The target is the large ribosomal subunit protein uL13 from Candidatus Woesearchaeota, or possibly one domain of it. Its binding site is a largely helical surface bordered by loops, where basic side chains lie among nonpolar ones. The binder is a 67-residue minibinder with two helices.

Target sequence: MKMIIDATDAVLGRVAAFAVIRAKQGNDVSVINCEKAVISGSKSYVYAKYDHRMNMGTPRHGPFLSRSPERIMKRAIRGMLEHKKASGKELLSRIKCYSGVPDALRGQKAERAPKSDISKIPNTRFVRVSALSNHLGGQ

Starting binder: MLTPREKAEKTVDKILDDYDKKHEEYLKAGKTYDPKDKLLKLEDEMKKKVSEAANWMVRAEKKEAKQ

Here is the predicted structure of the unmutated complex.
Amino acid sequence: MKMIIDATDAVLGRVAAFAVIRAKQGNDVSVINCEKAVISGSKSYVYAKYDHRMNMGTPRHGPFLSRSPERIMKRAIRGMLEHKKASGKELLSRIKCYSGVPDALRGQKAERAPKSDISKIPNTRFVRVSALSNHLGGQ
Amino acid sequence: MLTPREKAEKTVDKILDDYDKKHEEYLKAGKTYDPKDKLLKLEDEMKKKVSEAANWMVRAEKKEAKQ
């Protein structure tokens, strides 16, 4: 079964958890609008955390694509899977992440992860994934 | 009668609510020590709990399918 999750104004971790649950049930999951998702935390904390994670590569061998909103979302999902095992790698391959809405998915019904909207949680500080992506790519 | 998926989603919701609350508490309690290690550990624990709940769901669904 195929499922589309809209990450607009949604907390990254909640979107990732929802995607994992549905993929483990056997769904092929597409996460759209990944650039419009948000990450809880102060700008300084979030930027420092991701700077450390992303600086493992070099420009020549660079994980240039790993700085994209799609890759930021995919990495959050990977953190909730046993990605070193074959079953986890297979599951990860069935979850596809997109910036914006790809043409093939345009007009199709998308779901929202439960309680993911920033208006529904007590946290007061968020960083937009697009802002994080620009920060990582501009460094 | 909740299905295993519905039960797992409720468990994940609770895990994430607890994570969000503690995350804010640690950020606001930023005192003389750097909370970054505590926040990273909290996040790692949250991810493990979510993974465990999802794995429990799969086992529960398989058990029900065999009954």

The binder's first helix runs past target Ile21, Arg22, Arg14, Lys115 and Asn123, while its second meets target Tyr45, Lys49, Met80, Lys24 and Gln25. All structures and binding effects here come from computation, not measurement. Each variant is compared with the parent, the best design so far, and every edit is to the binder.

The first variant, His23Thr, is predicted to do nothing to binding. The histidine, in the first helix, rests against target Tyr45, whereas the shorter threonine only grazes target Asn123. The histidine's contact appears to be worth little, and the parent stays.

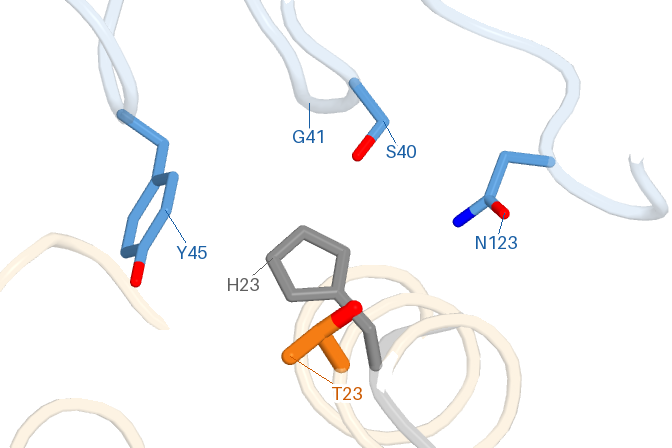
His23Thr near target Ser40, Gly41, Tyr45 and Asn123, with the old side chain in gray, the new one in orange and target residues in blue. These views use one predicted model apiece and draw its polar contacts as dashes; the description keeps to bonds found in a majority of the models.

The computed verdict on Glu9Leu is unchanged binding. This first-helix position gives up a salt bridge with target Arg22 and leans instead on target Phe18 and Ile21. Nonpolar contact plausibly makes up for the lost charge pair, and the edit is not kept.

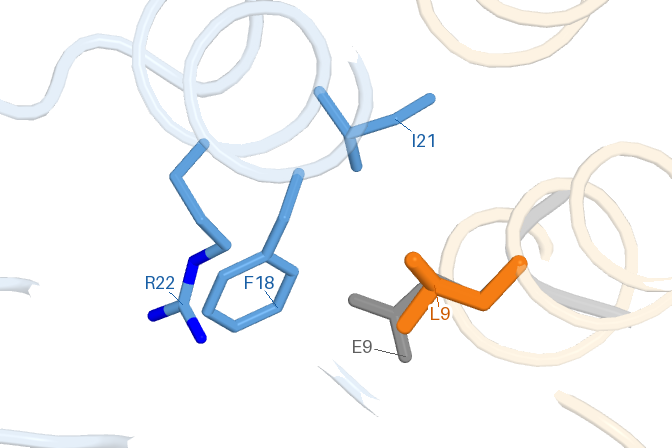
Glu9Leu beside target Phe18, Ile21 and Arg22.

With Val50Ile, the binder is expected to bind just as before. Both side chains reach from the second helix to target Ala17 and Met80. This nonpolar patch seems to accept an extra carbon without rewarding it, so valine remains.

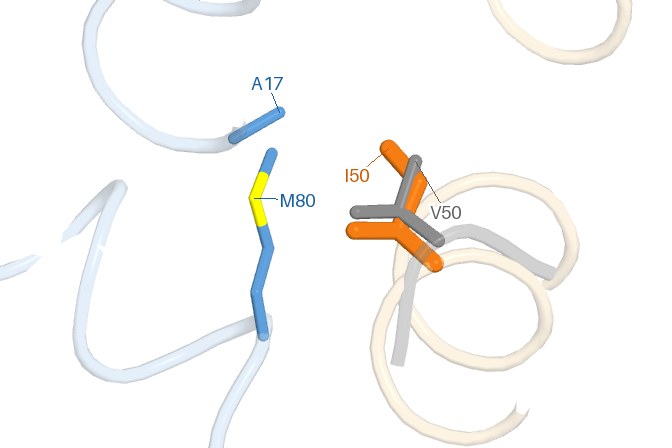
Val50Ile with target Ala17 and Met80.

Arg5Ser+Asp20Ile leaves predicted affinity far lower and is dropped. Binder Arg5 lies against target Gln25 and the like-charged Arg22, while serine simply hydrogen-bonds to Gln25. Further along the first helix, Asp20 makes a salt bridge with target Arg14 and a hydrogen bond, involving backbone, with target Asn123. Isoleucine makes neither and only brushes Arg14. Losing these polar links is a likely cause, although the two edits cannot be separated.

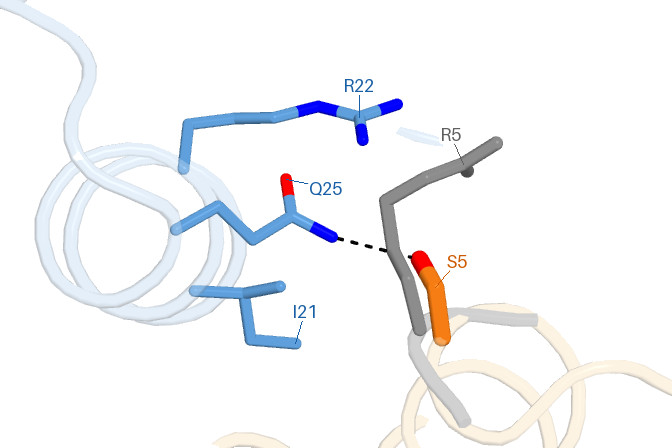
Arg5Ser, one edit of the pair, with target Ile21, Arg22 and Gln25.

For Ala54Glu, the modelled verdict is strongly unfavorable, and alanine stays. The small second-helix residue touches target Lys24. Glutamate forms a salt bridge with that lysine but also presses against target Val20 and Ile21, and binder Val50 loses contact with target Ala17. A larger, charged group probably fits poorly among these nonpolar neighbors, so a new salt bridge need not be a net gain.

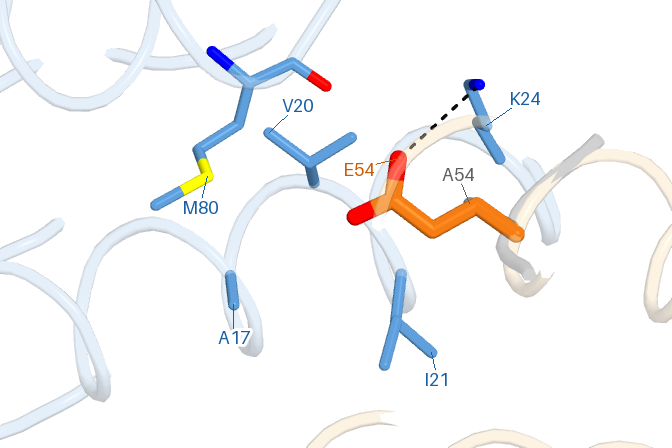
Ala54Glu among target Ala17, Val20, Ile21, Lys24 and Met80.

Under Val12Tyr+Asp17Glu, interaction with the target is predicted to be heavily disfavored. In the parent's first helix, Val12 touches target Ile21, and Asp17 pairs with target Arg14 and Lys115. The variant cannot be placed reliably on the target, so its contacts are unknown. The bulky ring might crowd the interface, or the longer acid might misplace its charge. Neither edit is retained.

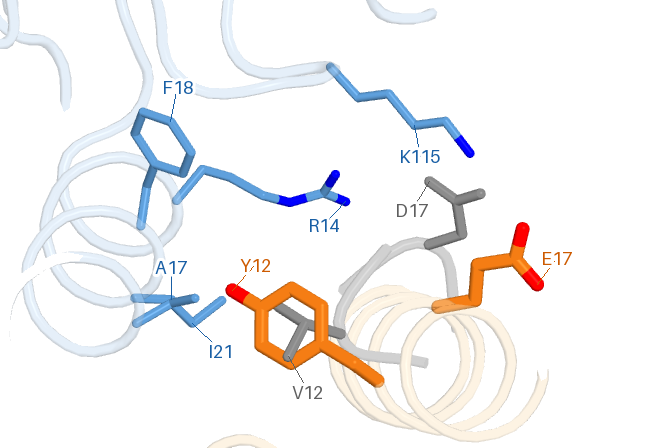
Val12Tyr+Asp17Glu with target Arg14, Ala17, Phe18, Ile21 and Lys115.

Lys47Gly has no appreciable effect on predicted binding. The second-helix lysine lies along target Gly79 and Met80, close to the positive charge of target Arg53. Glycine removes that charge and most of the contact. Relief of repulsion may offset the lost packing, and the parent is unchanged.

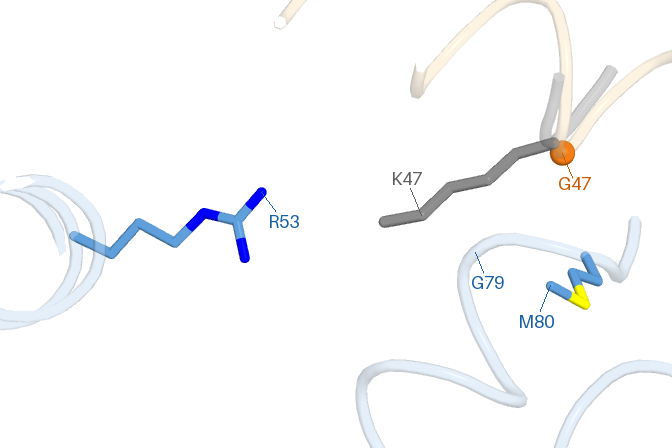
Lys47Gly near target Arg53, Gly79 and Met80.

The verdict on Glu24Leu is much the same predicted binding. Late in the first helix, glutamate hydrogen-bonds to target Asn123, whereas leucine settles against target Pro122. This target loop apparently offers comparable polar and nonpolar footholds, and glutamate remains.

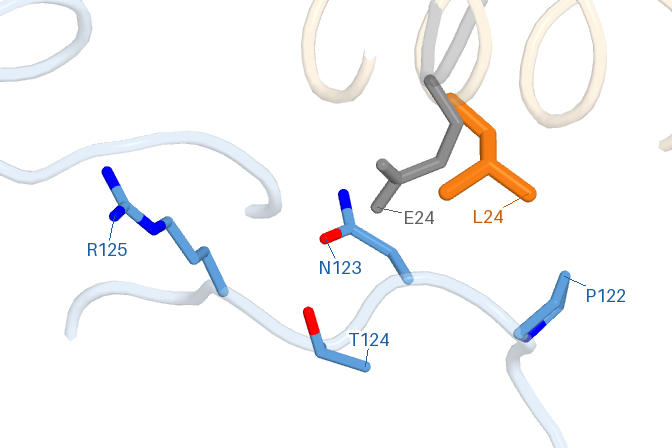
Glu24Leu beside target Pro122, Asn123, Thr124 and Arg125.

With Asp13Val+Glu61Leu, the binder is expected to bind more avidly, and this variant becomes the parent. In the first helix, Asp13 forms salt bridges with target Arg14 and Lys115, while valine fits against target Pro114 and Lys115. In the second, leucine keeps glutamate's contact with target Gln25 without the hydrogen bond. Nonpolar groups cost less to remove from water, which may explain the gain, particularly as binder Asp17 and Asp20 remain to balance the nearby positive charge. The credit belongs to the pair, since neither edit is tested alone.

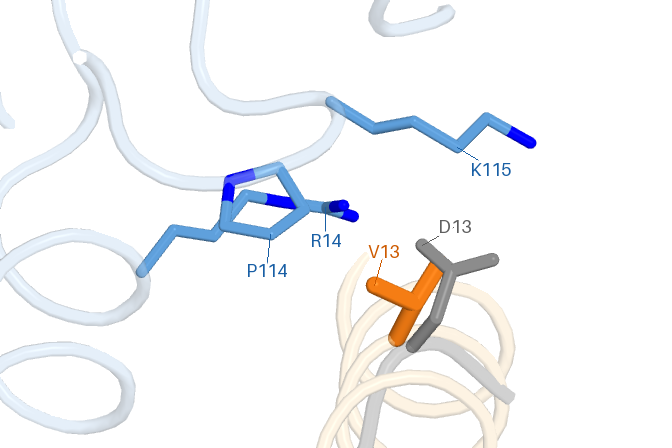
Asp13Val, one edit of the pair, with target Arg14, Pro114 and Lys115.

It would seem that Arg5Gln leaves computed affinity where it was. Glutamine still touches target Gln25 and avoids the like-charge encounter with target Arg22, but binder Glu9 loses contact with target Ile21, and binder Leu61 with target Gln25. The effects may cancel, and arginine stays.

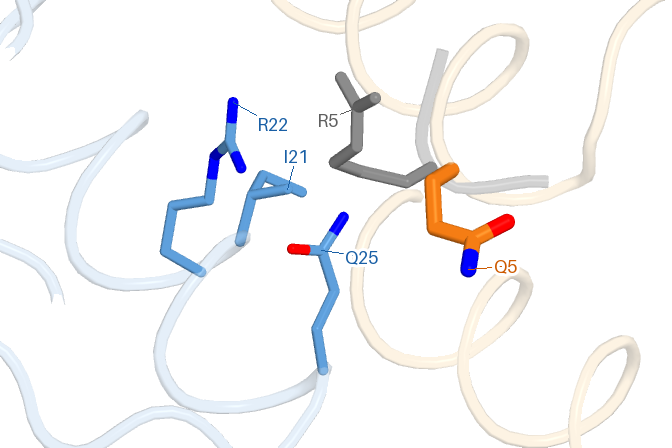
Arg5Gln near target Ile21, Arg22 and Gln25.

For His23Leu, the predicted verdict is favorable, and the edit is carried forward. In this parent the histidine touches target Ser40, while leucine reaches both Ser40 and target Tyr45. Next door, binder Glu24 gains a hydrogen bond to the backbone of target Thr124. Leucine probably covers the aromatic ring better than either the polar histidine or the short threonine tried in the starting design.

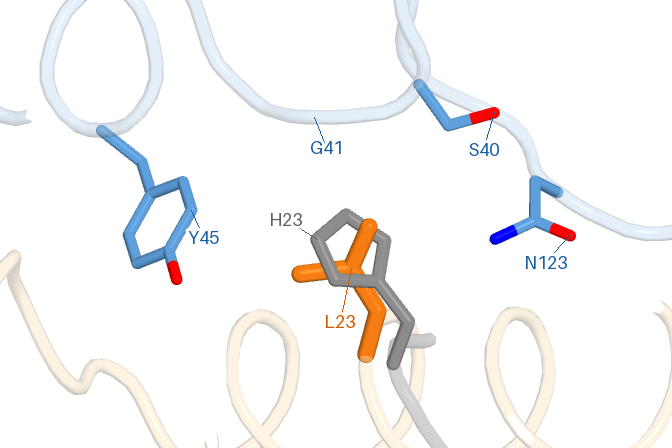
His23Leu with target Ser40, Gly41, Tyr45 and Asn123.

Under Val12Ala, the modelled interaction is favored, so this edit also joins the parent. Valine sits against target Ile21, which alanine scarcely reaches, and the contacts alone do not explain the gain. Alanine's preference for helices or a tight space may be responsible. Limited room would also fit the poor prediction for the variant containing tyrosine here, though that carried a second edit.

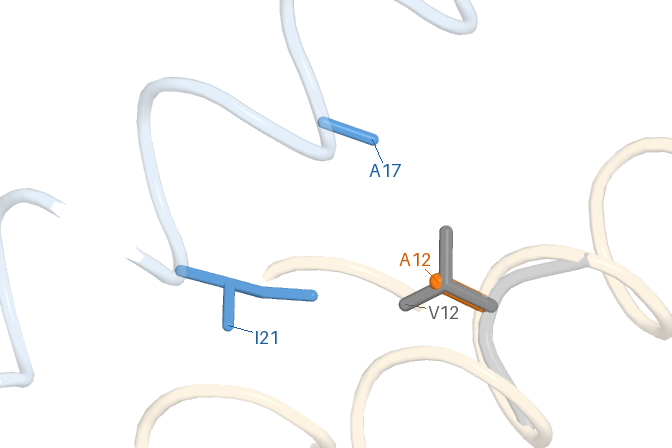
Val12Ala beside target Ala17 and Ile21.

Glu64Leu is predicted to make no difference to binding and is left out. Near the end of the second helix, neither side chain makes lasting contact with the target, so the added nonpolar surface presumably has nothing to cover.

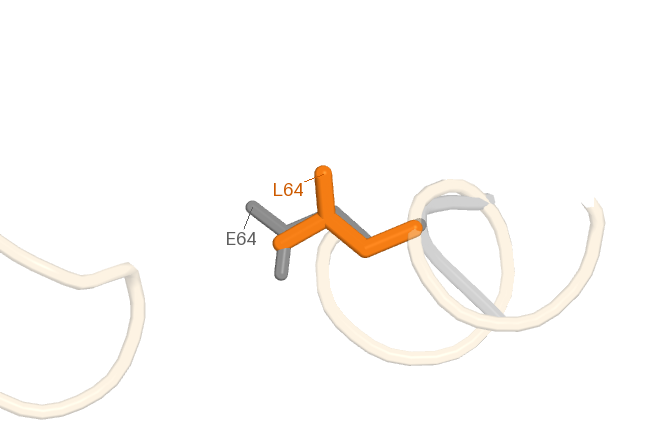
Glu64Leu, with no target residue close enough to be drawn.

The computed verdict on Leu61Met is unchanged binding. Both residues lie against target Gln25, suggesting that this edge of the site does not distinguish between nonpolar chains of similar size. Leucine remains.

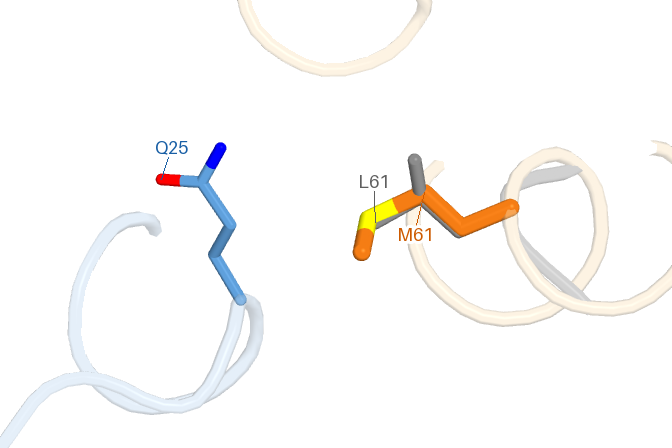
Leu61Met with target Gln25.

With Met57Thr, the binder is expected to bind far less avidly, and methionine is retained. Its long, flexible chain extends from the second helix across target Ile21 and the side chains of target Lys24 and Gln25. Threonine holds none of these contacts, and the salt bridge between binder Asp17 and target Lys115 also disappears. The methionine seems to be an anchor that helps seat the whole binder.

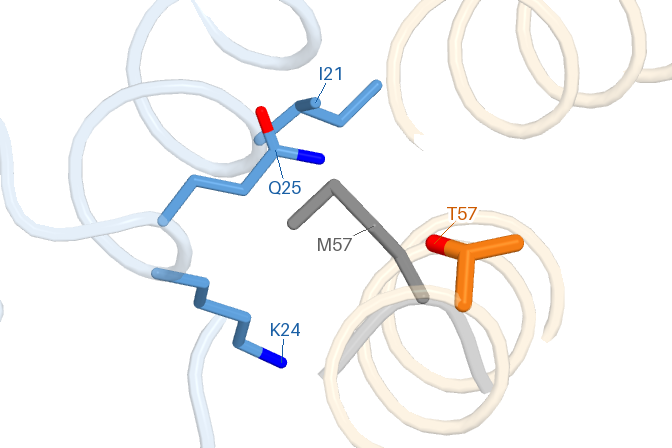
Met57Thr with target Ile21, Lys24 and Gln25.

Leu23His leaves predicted affinity much lower and is discarded. This reversion replaces leucine's steady contact with target Ser40 and Tyr45 by glancing contacts with those residues and with target Gly41 and Asn123. Binder Tyr26 also slips off target Tyr45, and binder Asp17 loses its salt bridge with target Lys115. The result supports the inference that leucine helps secure this part of the first helix.

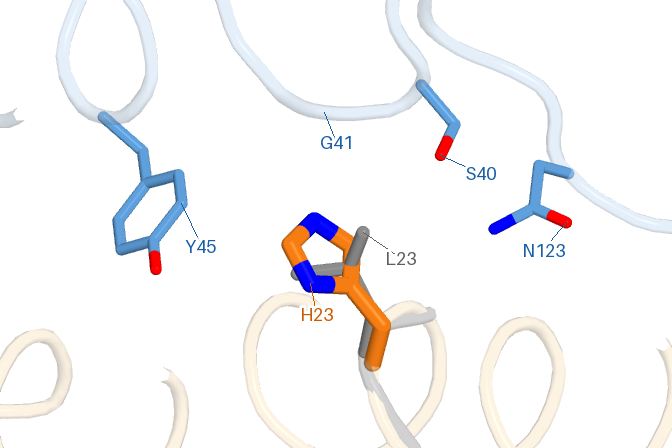
Leu23His near target Ser40, Gly41, Tyr45 and Asn123.

For Lys66Ala, the modelled verdict is neutral. Neither residue engages the target steadily from this far end of the second helix, and the edit is not adopted.

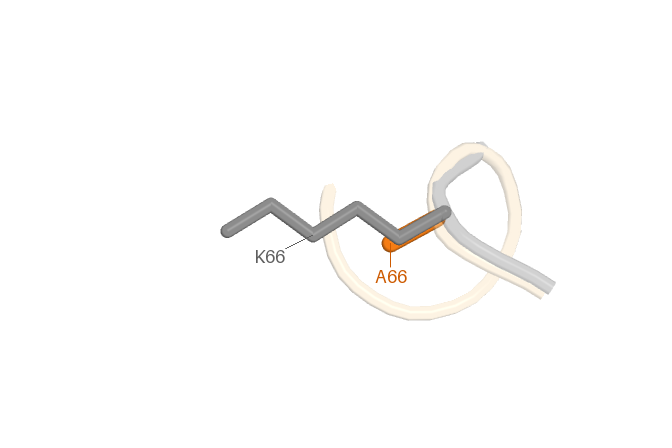
Lys66Ala, with no target residue near enough to be shown.

The best design overall is therefore Val12Ala+Asp13Val+His23Leu+Glu61Leu. It has a confidently modelled interface and is predicted to bind far better than the starting binder.

Final binder: MLTPREKAEKTAVKILDDYDKKLEEYLKAGKTYDPKDKLLKLEDEMKKKVSEAANWMVRALKKEAKQ

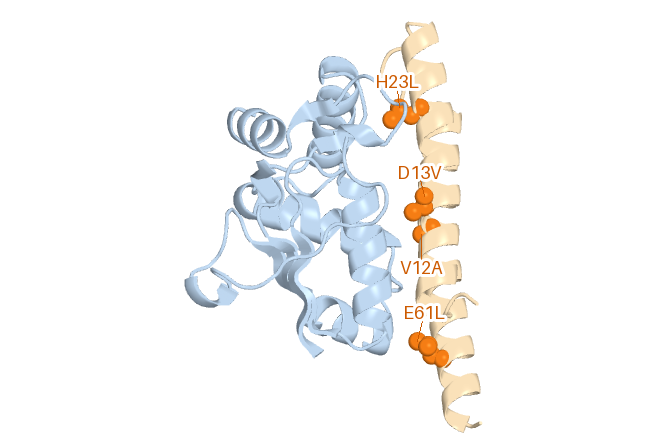
The whole final complex, with the target in pale blue, the binder in pale orange and the side chains that differ from the start as orange spheres.

Against this target, the predictions favor well-fitted nonpolar contacts alongside selected charges. The clearest preferences are for a long nonpolar chain at binder position 57, spanning target Ile21, Lys24 and Gln25, and for leucine at binder position 23, which joins binder Tyr26, Leu27, Tyr33 and Leu39 around target Tyr45. Alanine suits binder positions 12 and 54, and either valine or isoleucine serves at position 50 against target Ala17 and Met80. Nonpolar residues at binder positions 13 and 61 are favored as a pair. Binder Asp17 and Asp20 are prudent to keep opposite the basic patch of target Arg14 and Lys115, although each is changed only in a double variant.

The predictions argue against threonine at binder position 57, histidine at 23 and glutamate at 54, and less certainly against a bulky ring at 12. The single edits tried at binder positions 5, 9, 24, 47, 64 and 66 leave predicted binding about the same, so these offer the most apparent freedom.